# A minibinder on the strand edge of an ABM domain

The surface this binder covers is built around an exposed β-strand, with a leucine-bearing loop region and a helix alongside. It belongs to an ABM domain-containing protein from Companilactobacillus, and the binder is a 63-residue miniprotein. All structures and binding outcomes here are computed, with nothing measured at the bench.

Target sequence: MNITLKLGTYFFLKSQLTSADTLLKPLLSTNADHLLIKKLSTFAQYRSINGSYESSNKLYSLTYLKLNPDQAKLFEDKLFSTHPYSFNSTSTAVFQKRDSPREYLIIKTFTSPIEVKKWGKKLQLEIQNQIQGGNEEDFGFFTKSYSITD

Starting binder: LRVRVIKERTPGGFVKISLIVEDEKGFSATAFYIMKNDREARRKLRELLREFDPESLEMFERQ

Structure prediction before any mutation:
């Protein structure tokens, strides 16, 4: 499964919307959003490498992860192992950027705002070993929550 | 809006800066930055301080 990430203002994105698109609005907006999502590129293409998400759910968490080669190997080894991350549960999909194989997007969807609020910390705890050490220039991480909007 | 900035050393000797932003409803966004040294970490911290109201910002340092 392939997805294309599109970034823009609400009215611009709404004018471009197709029936295959999902329009997401941040649950938290801040003057510093450019610092939080700096690593995302508009029109970046991602391919599914693990899991699936329930697209009918209204609440989304998007997590970006860029790893150095050793960290990426450890991440994928565990992701595809017989004892994977606990976030491999229902409604979680891991995507890999098509032209940059060490950049990942983790999409999780929720029915409850309470679960959304807890998710960022749970994810950090699960991947902290993959993000320790290494070359800073190859690393990136953020997580942010969204809701479906019309 | 509450903003927490946490500075700490990594096991590899780099400096990790965590930016945690939380609204009044309890929704949050988090980003990590790994800096090569203290000088680059101070540069990043100055960048972050320019973007947030001083009254919203809390700074922490871990040993």
């Amino acid at each position: 499964m392939n997805i294309t990430l599109k970034l823009g203002t609400y009215f611009f994105l709404k004018s471009q919307l197709t029936s295959a698109d999902t329009l997401l609005k941040p649950l938290l907006s801040t003057n510093a959003d450019h610092l939080l999502i700096k690593k995302l590129s508009t029109f970046a293409q991602y391919r599914s490498i693990n899991g699936s998400y329930e697209s009918s759910n209204k609440l989304y968490s998007l997590t970006y992860l860029k790893l150095n080669p050793d960290q990426a190997k450890l991440f994928e080894d565990k992701l595809f192992s017989t004892h994977p991350y606990s976030f491999n549960s229902t409604s979680t999909a891991v995507f890999q950027k098509r032209d940059s194989p060490r950049e990942y997007l983790i999409i999780k969807t929720f029915t409850s705002p309470i679960e959304v609020k807890k998710w960022g910390k749970k994810l950090q705890l699960e991947i902290q070993n993959q993000i320790q050490g290494g070359n800073e220039e190859d690393f990136g991480f953020f997580t942010k929550s969204y809701s479906i909007t019309d | 809006l509450r903003v927490r900035v946490i500075k700490e050393r990594t096991p590899g000797g780099f400096v990790k800066i965590s930016l945690i932003v939380e609204d009044e409803k309890g929704f949050s966004a988090t980003a990590f930055y790994i800096m090569k040294n203290d000088r680059e970490a101070r540069r990043k911290l100055r960048e972050l301080l320019r973007e947030f109201d001083p009254e919203s910002l809390e700074m922490f340092e871990r040993q």

At the start, the binder's third strand pairs with the target's strand, through backbone hydrogen bonds from binder T30 and F32 to target T143 and F141. Its second strand rests against target L28 and L36, and its first helix against target A32, H34 and L35. Each mutant is built on the running best and compared with it, and every change is in the binder.

## Around the target's L28 loop

Q: Binder F52, in the first helix, rests on target A32. Is F52L predicted to be the better binder?

A: No, it is predicted to be worse. The binder shifts, L52 meets target L35, and contacts around target E136 rearrange. The smaller side chain may hold this helix in place less well.

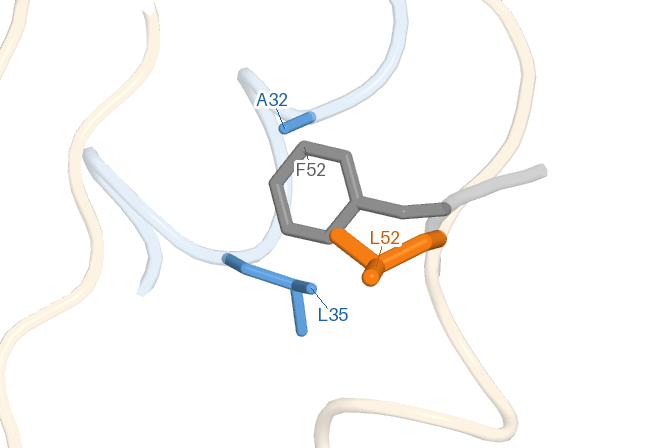
F52L near target A32 and L35, with the old binder laid onto the new pose, the old side chain gray, the new one orange and target residues blue. In every panel, a dashed line is a polar contact in that particular model; the description keeps to bonds found in a majority of the models.

Q: Binder D23, in the second strand, lies against target L28. Does D23R weaken predicted binding?

A: Yes, greatly. The binder no longer has a reliable placement on the target. A long, positive side chain probably fits poorly where a short acid sat.

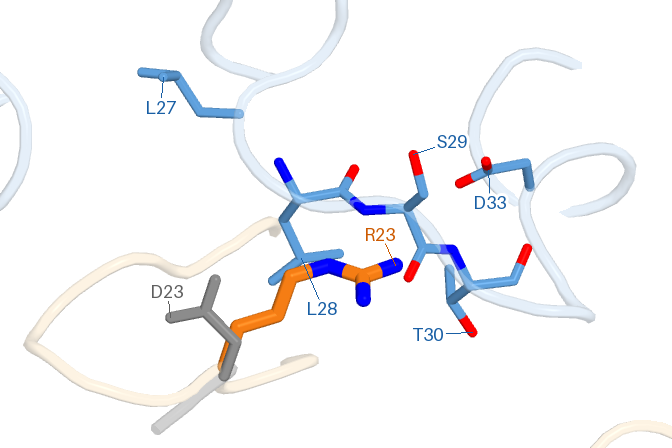
D23R laid onto the earlier pose, beside target L27, L28, S29, T30 and D33.

Q: Binder S56, in the second helix, has no lasting contact with the target. Is S56F a good idea or a bad one?

A: A good one: predicted affinity rises sharply, and this becomes the running best. F56 makes no lasting contact either, but the pose moves, bringing binder L48 and E51 onto target F142 and binder F52 onto target L28. The benefit looks indirect, perhaps arising from how the helices settle.

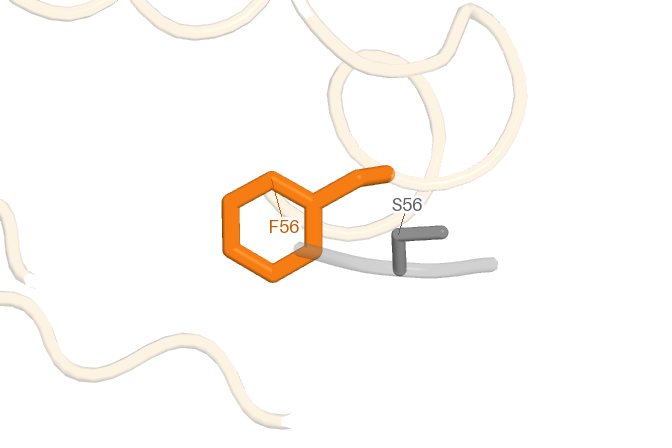
S56F, with the old binder laid onto the new pose and no target residue near enough to draw.

Q: Binder F52 now touches target L28 and F142, while F56 stands clear. After F52Y and F56A, how well does it bind?

A: Less well, by prediction. Y52 keeps both partners and adds target K144, so the contacts don't explain the drop. The new hydroxyl or the missing ring at 56 could be responsible.

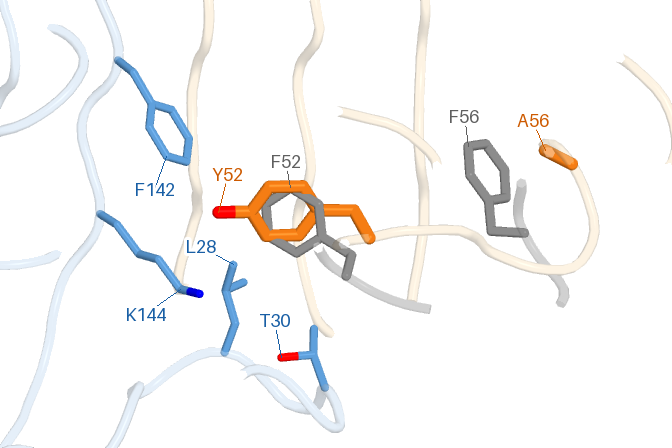
F52Y and F56A with target L28, T30, F142 and K144.

## The paired strand and the first helix

Q: Binder F32 lies against target Q124 and F141, and F52 against target L28 and F142. Is binding gained or reduced with F32M and F52Q?

A: Neither; it is predicted to be about the same. M32 keeps the backbone bond and meets target Q128 and F139, while Q52 only grazes the target. Helix contacts with target F142 are lost, possibly offset by a new hydrogen bond from binder G12 to target E136.

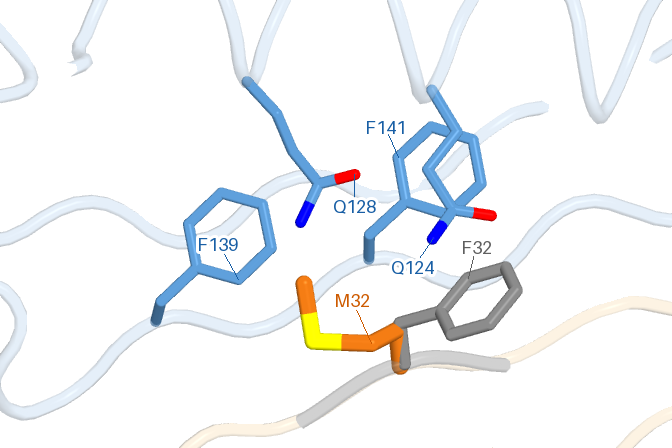
F32M among target Q124, Q128, F139 and F141.

Q: Binder D23 touches target L28, and A29 just brushes target L28 and F142 through K144. Do D23N and A29Y enhance binding?

A: No, predicted binding falls steeply. N23 adds a hydrogen bond to the backbone of target L27. Y29 reaches target F142, which binder L48, E51 and F52 all lose. The tyrosine may crowd out the helix, though the two changes are not separated.

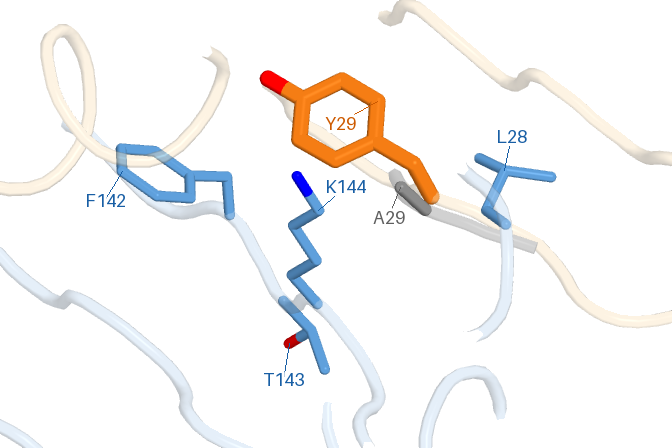
A29Y beside target L28, F142, T143 and K144.

Q: Binder F27 sits against target L27, P113 and K117, and F52 against target L28 and F142. Is the mutant with F27Y and F52L predicted to be the better binder?

A: Yes, and both changes carry forward. Y27 keeps target L27 and K117. L52 contacts target F142 and K144, its backbone bonds to target T30 and A32, and binder D53 engages the same loop. F52L alone hurt in the starting design, so either its setting now suits leucine or Y27 supplies the gain.

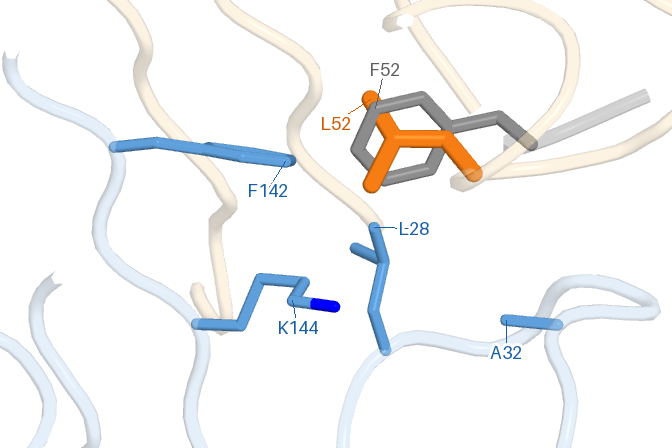
F52L with target L28, A32, F142 and K144.

Q: Binder F32 touches target Q124 and pairs with target F141, while E55 skims target N31. After F32Y and E55L, how well does it bind?

A: About as well as before, by prediction. Y32 keeps those contacts and also leans on target F141, and L55 remains peripheral. The backbone pairing survives, which may be what counts.

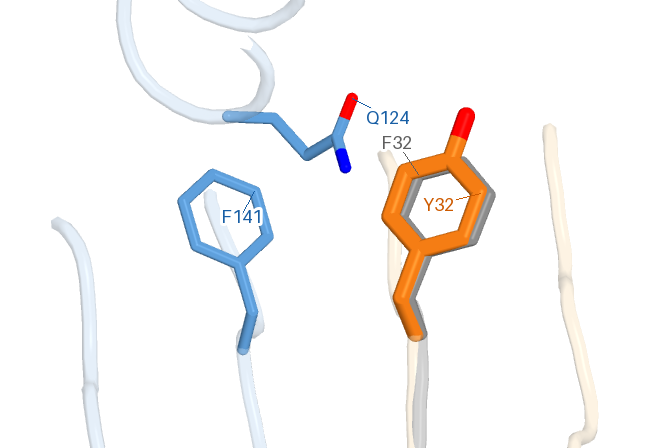
F32Y next to target Q124 and F141.

Q: Binder K25 bonds through its backbone to target K117. L52 bonds to target T30 and A32 and contacts F142 and K144. Is binding gained or reduced with K25A and L52K?

A: Predicted binding is heavily reduced. A25 keeps its bond, but K52 loses steady contact and the binder shifts. A lysine may be unwelcome near target F142 and the positive K144, although K25A could contribute.

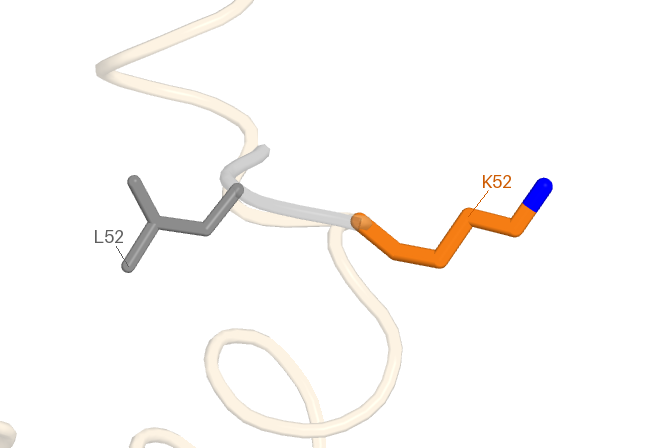
L52K, with the old binder laid onto the new pose and no target residue within drawing range.

Q: Binder L52 still bridges the target's loop and its F142 and K144. Does L52M enhance binding?

A: No, predicted binding is essentially unaltered. M52 retains target T30 and F142, and binder L1 picks up target T30. Another flexible, greasy side chain seems an adequate substitute, but leucine stays.

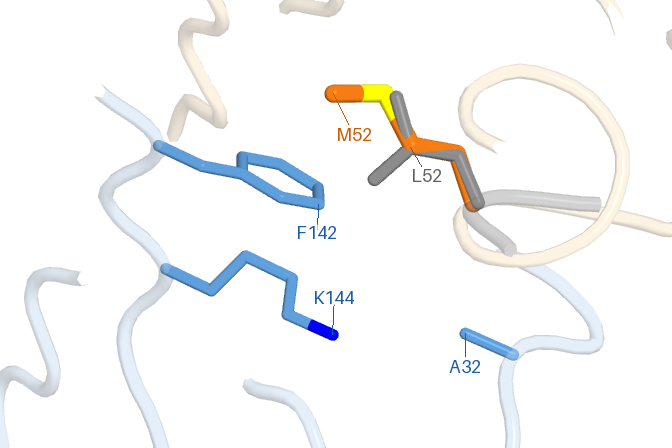
L52M near target A32, F142 and K144.

## The target's acidic loop and sheet face

Q: Binder F14 lies on target E136 and E137, and M35 has no stable target contact. Are F14Y and M35G a good idea or a bad one?

A: A good one: predicted affinity rises a great deal, giving a new running best. Y14 keeps the same partners and G35 only grazes target E137. Binder A29 gains target K144, and binder F32 gains target F139. Glycine may let the strand settle, or tyrosine may suit the acidic loop; neither change can be credited alone.

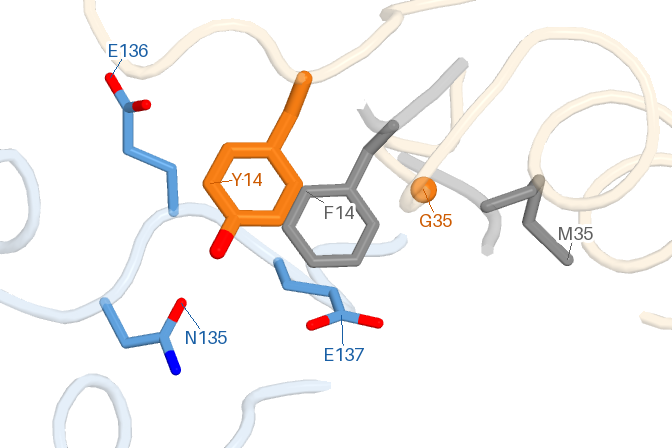
F14Y and M35G beside target N135, E136 and E137.

Q: Binder L52 now rests on target Y64 and F142. After L52K on this background, how well does it bind?

A: It is expected to bind about as well as before. K52 keeps both contacts and hydrogen-bonds to target Y46, though it approaches the positive target K97. Unlike in the earlier setting, lysine's stem can apparently pack while its tip finds a partner.

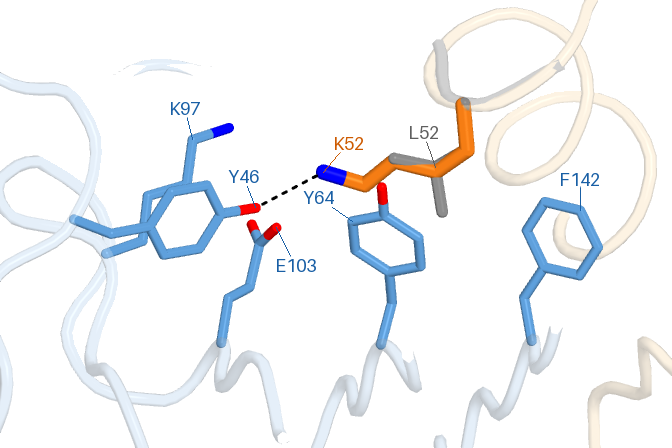
L52K among target Y46, Y64, K97, E103 and F142.

Q: Binder E22 hardly reaches target L28. Is binding gained or reduced with E22R?

A: Neither, in the prediction. R22 is just as marginal, and contacts around target K66 reshuffle. The charge reversal is probably tolerated because this side chain does little at the interface.

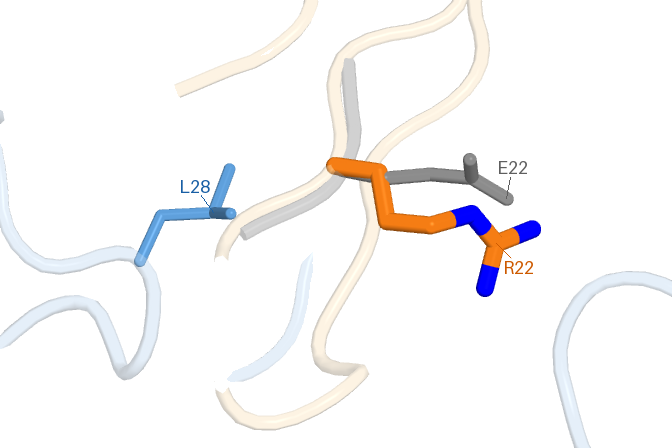
E22R near target L28.

Q: Binder Y27 contacts target L27 and K117. Does going back with Y27F enhance binding?

A: No, modelled binding holds level, and tyrosine stays. F27 keeps both partners and regains target P113. The hydroxyl seems dispensable here, which hints that F52L mattered in the earlier pair, although the background has since changed.

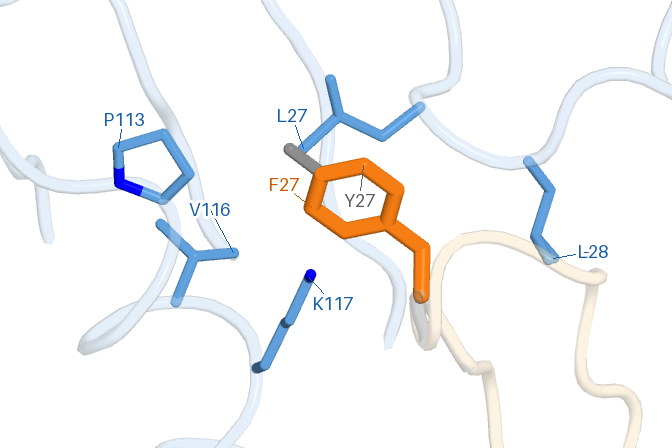
Y27F with target L27, L28, P113, V116 and K117.

Q: Binder I34 pairs with the backbone of target D138 and F139 and leans on F139, while Y27 touches target L27 and K117. Is the mutant with Y27F and I34T predicted to be the better binder?

A: No, it is predicted to be comparable. F27 again reaches target P113. T34 preserves the pairing and adds hydrogen bonds to the backbone of target E136, D138 and F139. These may merely replace bonds to water.

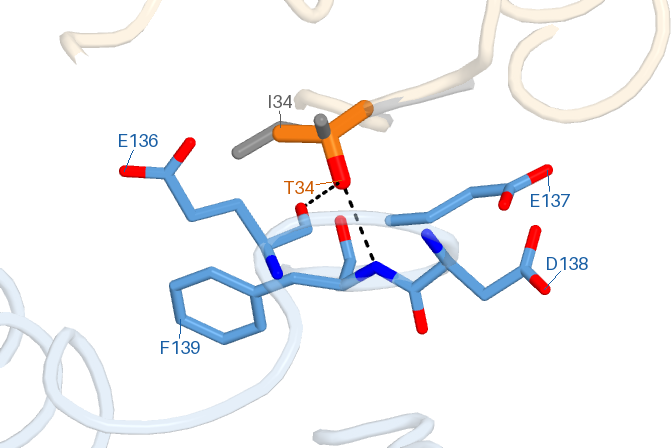
I34T beside target E136, E137, D138 and F139.

Q: Binder L52 sits against target Y64 and F142. Does L52N make this a weaker binder?

A: No, predicted binding is about unchanged. N52 touches both rings. Binder E51 loses its salt bridge to target K97, while binder L48 gains target G140 and F141. In this pose, position 52 apparently need not be hydrophobic.

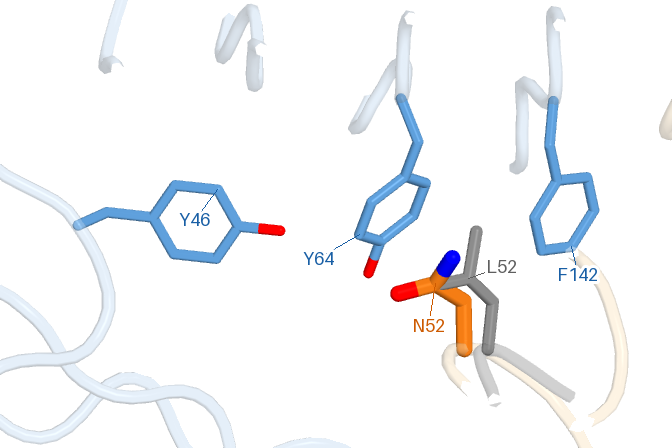
L52N near target Y46, Y64 and F142.

## Target F142 and the interface rim

Q: Binder A31 and D53 both touch target F142, and D53 forms a salt bridge with target K144. Are A31Q and D53M a good idea or a bad one?

A: A bad one; predicted binding drops sharply. Both new residues still reach target F142, but M53 cannot pair with the charge of target K144. Binder F56 loses target F142, and binder L48 and E51 lose target K66. The missing salt bridge, extra bulk at 31, or both may unseat the helices.

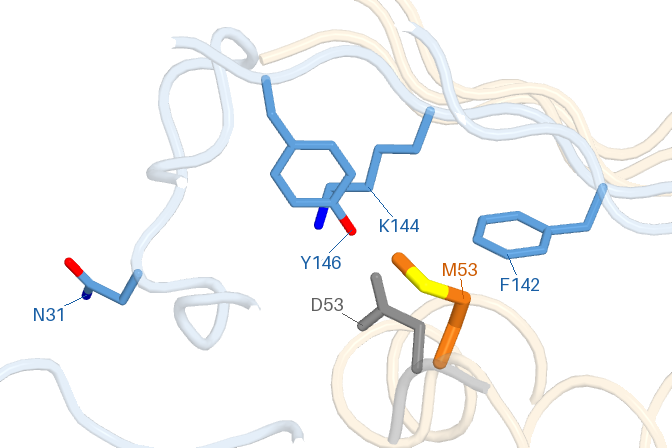
D53M with target N31, F142, K144 and Y146.

Q: Binder F32 contacts target Q124, F139 and F141, and K44 skims target D138. After F32M and K44G, how well does it bind?

A: Much as before, by prediction. M32 gives up target Q124 but keeps both rings and the backbone bond, while G44 has no lasting contact. Methionine seems to cover enough of this greasy patch.

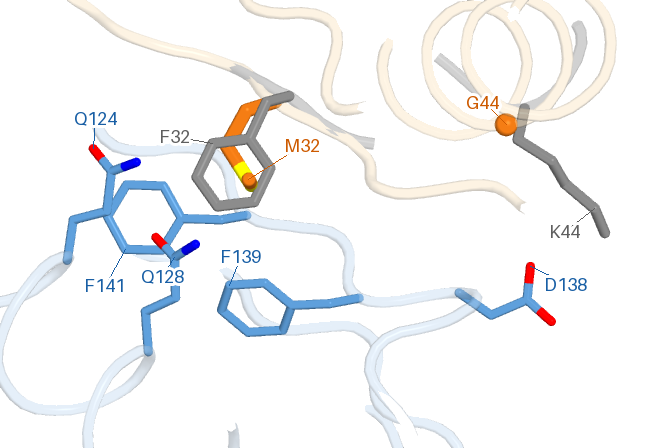
F32M and K44G with target Q124, Q128, D138, F139 and F141.

Q: Binder L1 touches target T30, and P11 brushes target E136. Is the mutant with L1D and P11D predicted to be the better binder?

A: No, the prediction is about level. D1 keeps target T30 and hydrogen-bonds to target S29, while D11 stays marginal. Both sit in loops, where water can probably accommodate the charges.

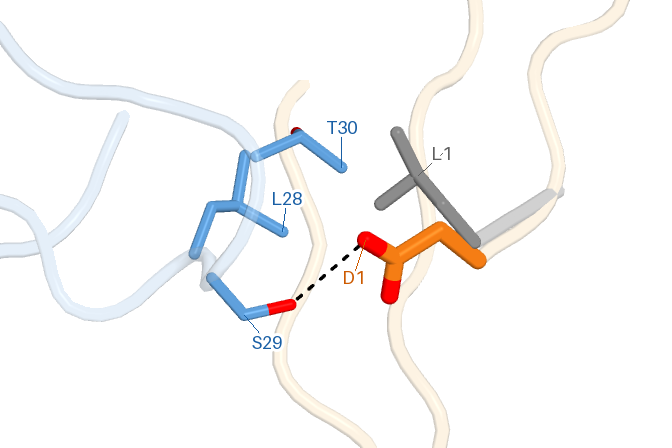
L1D beside target L28, S29 and T30.

## The whole interface

The best design overall carries F14Y, F27Y, M35G, F52L and S56F. It is predicted to bind far better than the start, with a confidently modelled interface. Binder F56, which had no steady contact when introduced, now rests on target L28, F142 and K144.

Final binder: LRVRVIKERTPGGYVKISLIVEDEKGYSATAFYIGKNDREARRKLRELLRELDPEFLEMFERQ

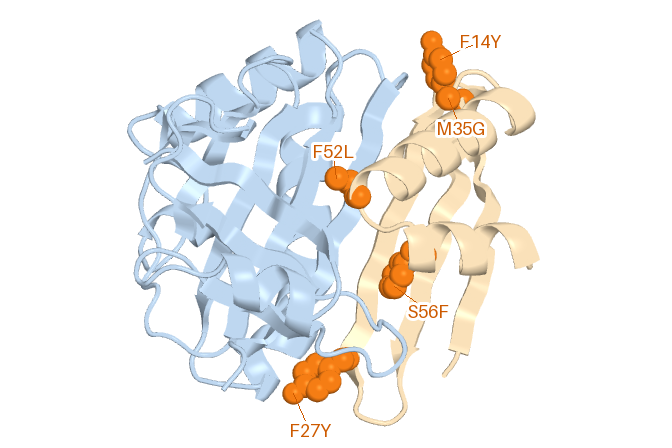
The final complex, with the target pale blue, the binder pale orange and side chains that differ from the start as orange spheres.

The predictions favor a binder whose third strand pairs with the target's exposed strand through positions 30, 32 and 34, while its helices close over target F142. Along that strand, phenylalanine or tyrosine serves at 27, either ring or methionine at 32, and isoleucine or threonine at 34. They also favor phenylalanine at 56, and tyrosine at 14 together with glycine at 35.

Binder position 52 depends on the pose: leucine is kept, but lysine and asparagine are tolerated once it faces target Y64 and F142. Changes at peripheral binder positions 1, 11, 22, 44 and 55 make little predicted difference.

What to avoid is clearest at binder 23, where arginine alone is very costly and aspartate is the safe choice. The paired changes also argue, less directly, for keeping alanine at 29 and 31 and an acid at 53 opposite target K144, and against bulk on the strand that could crowd the helices away from target F142.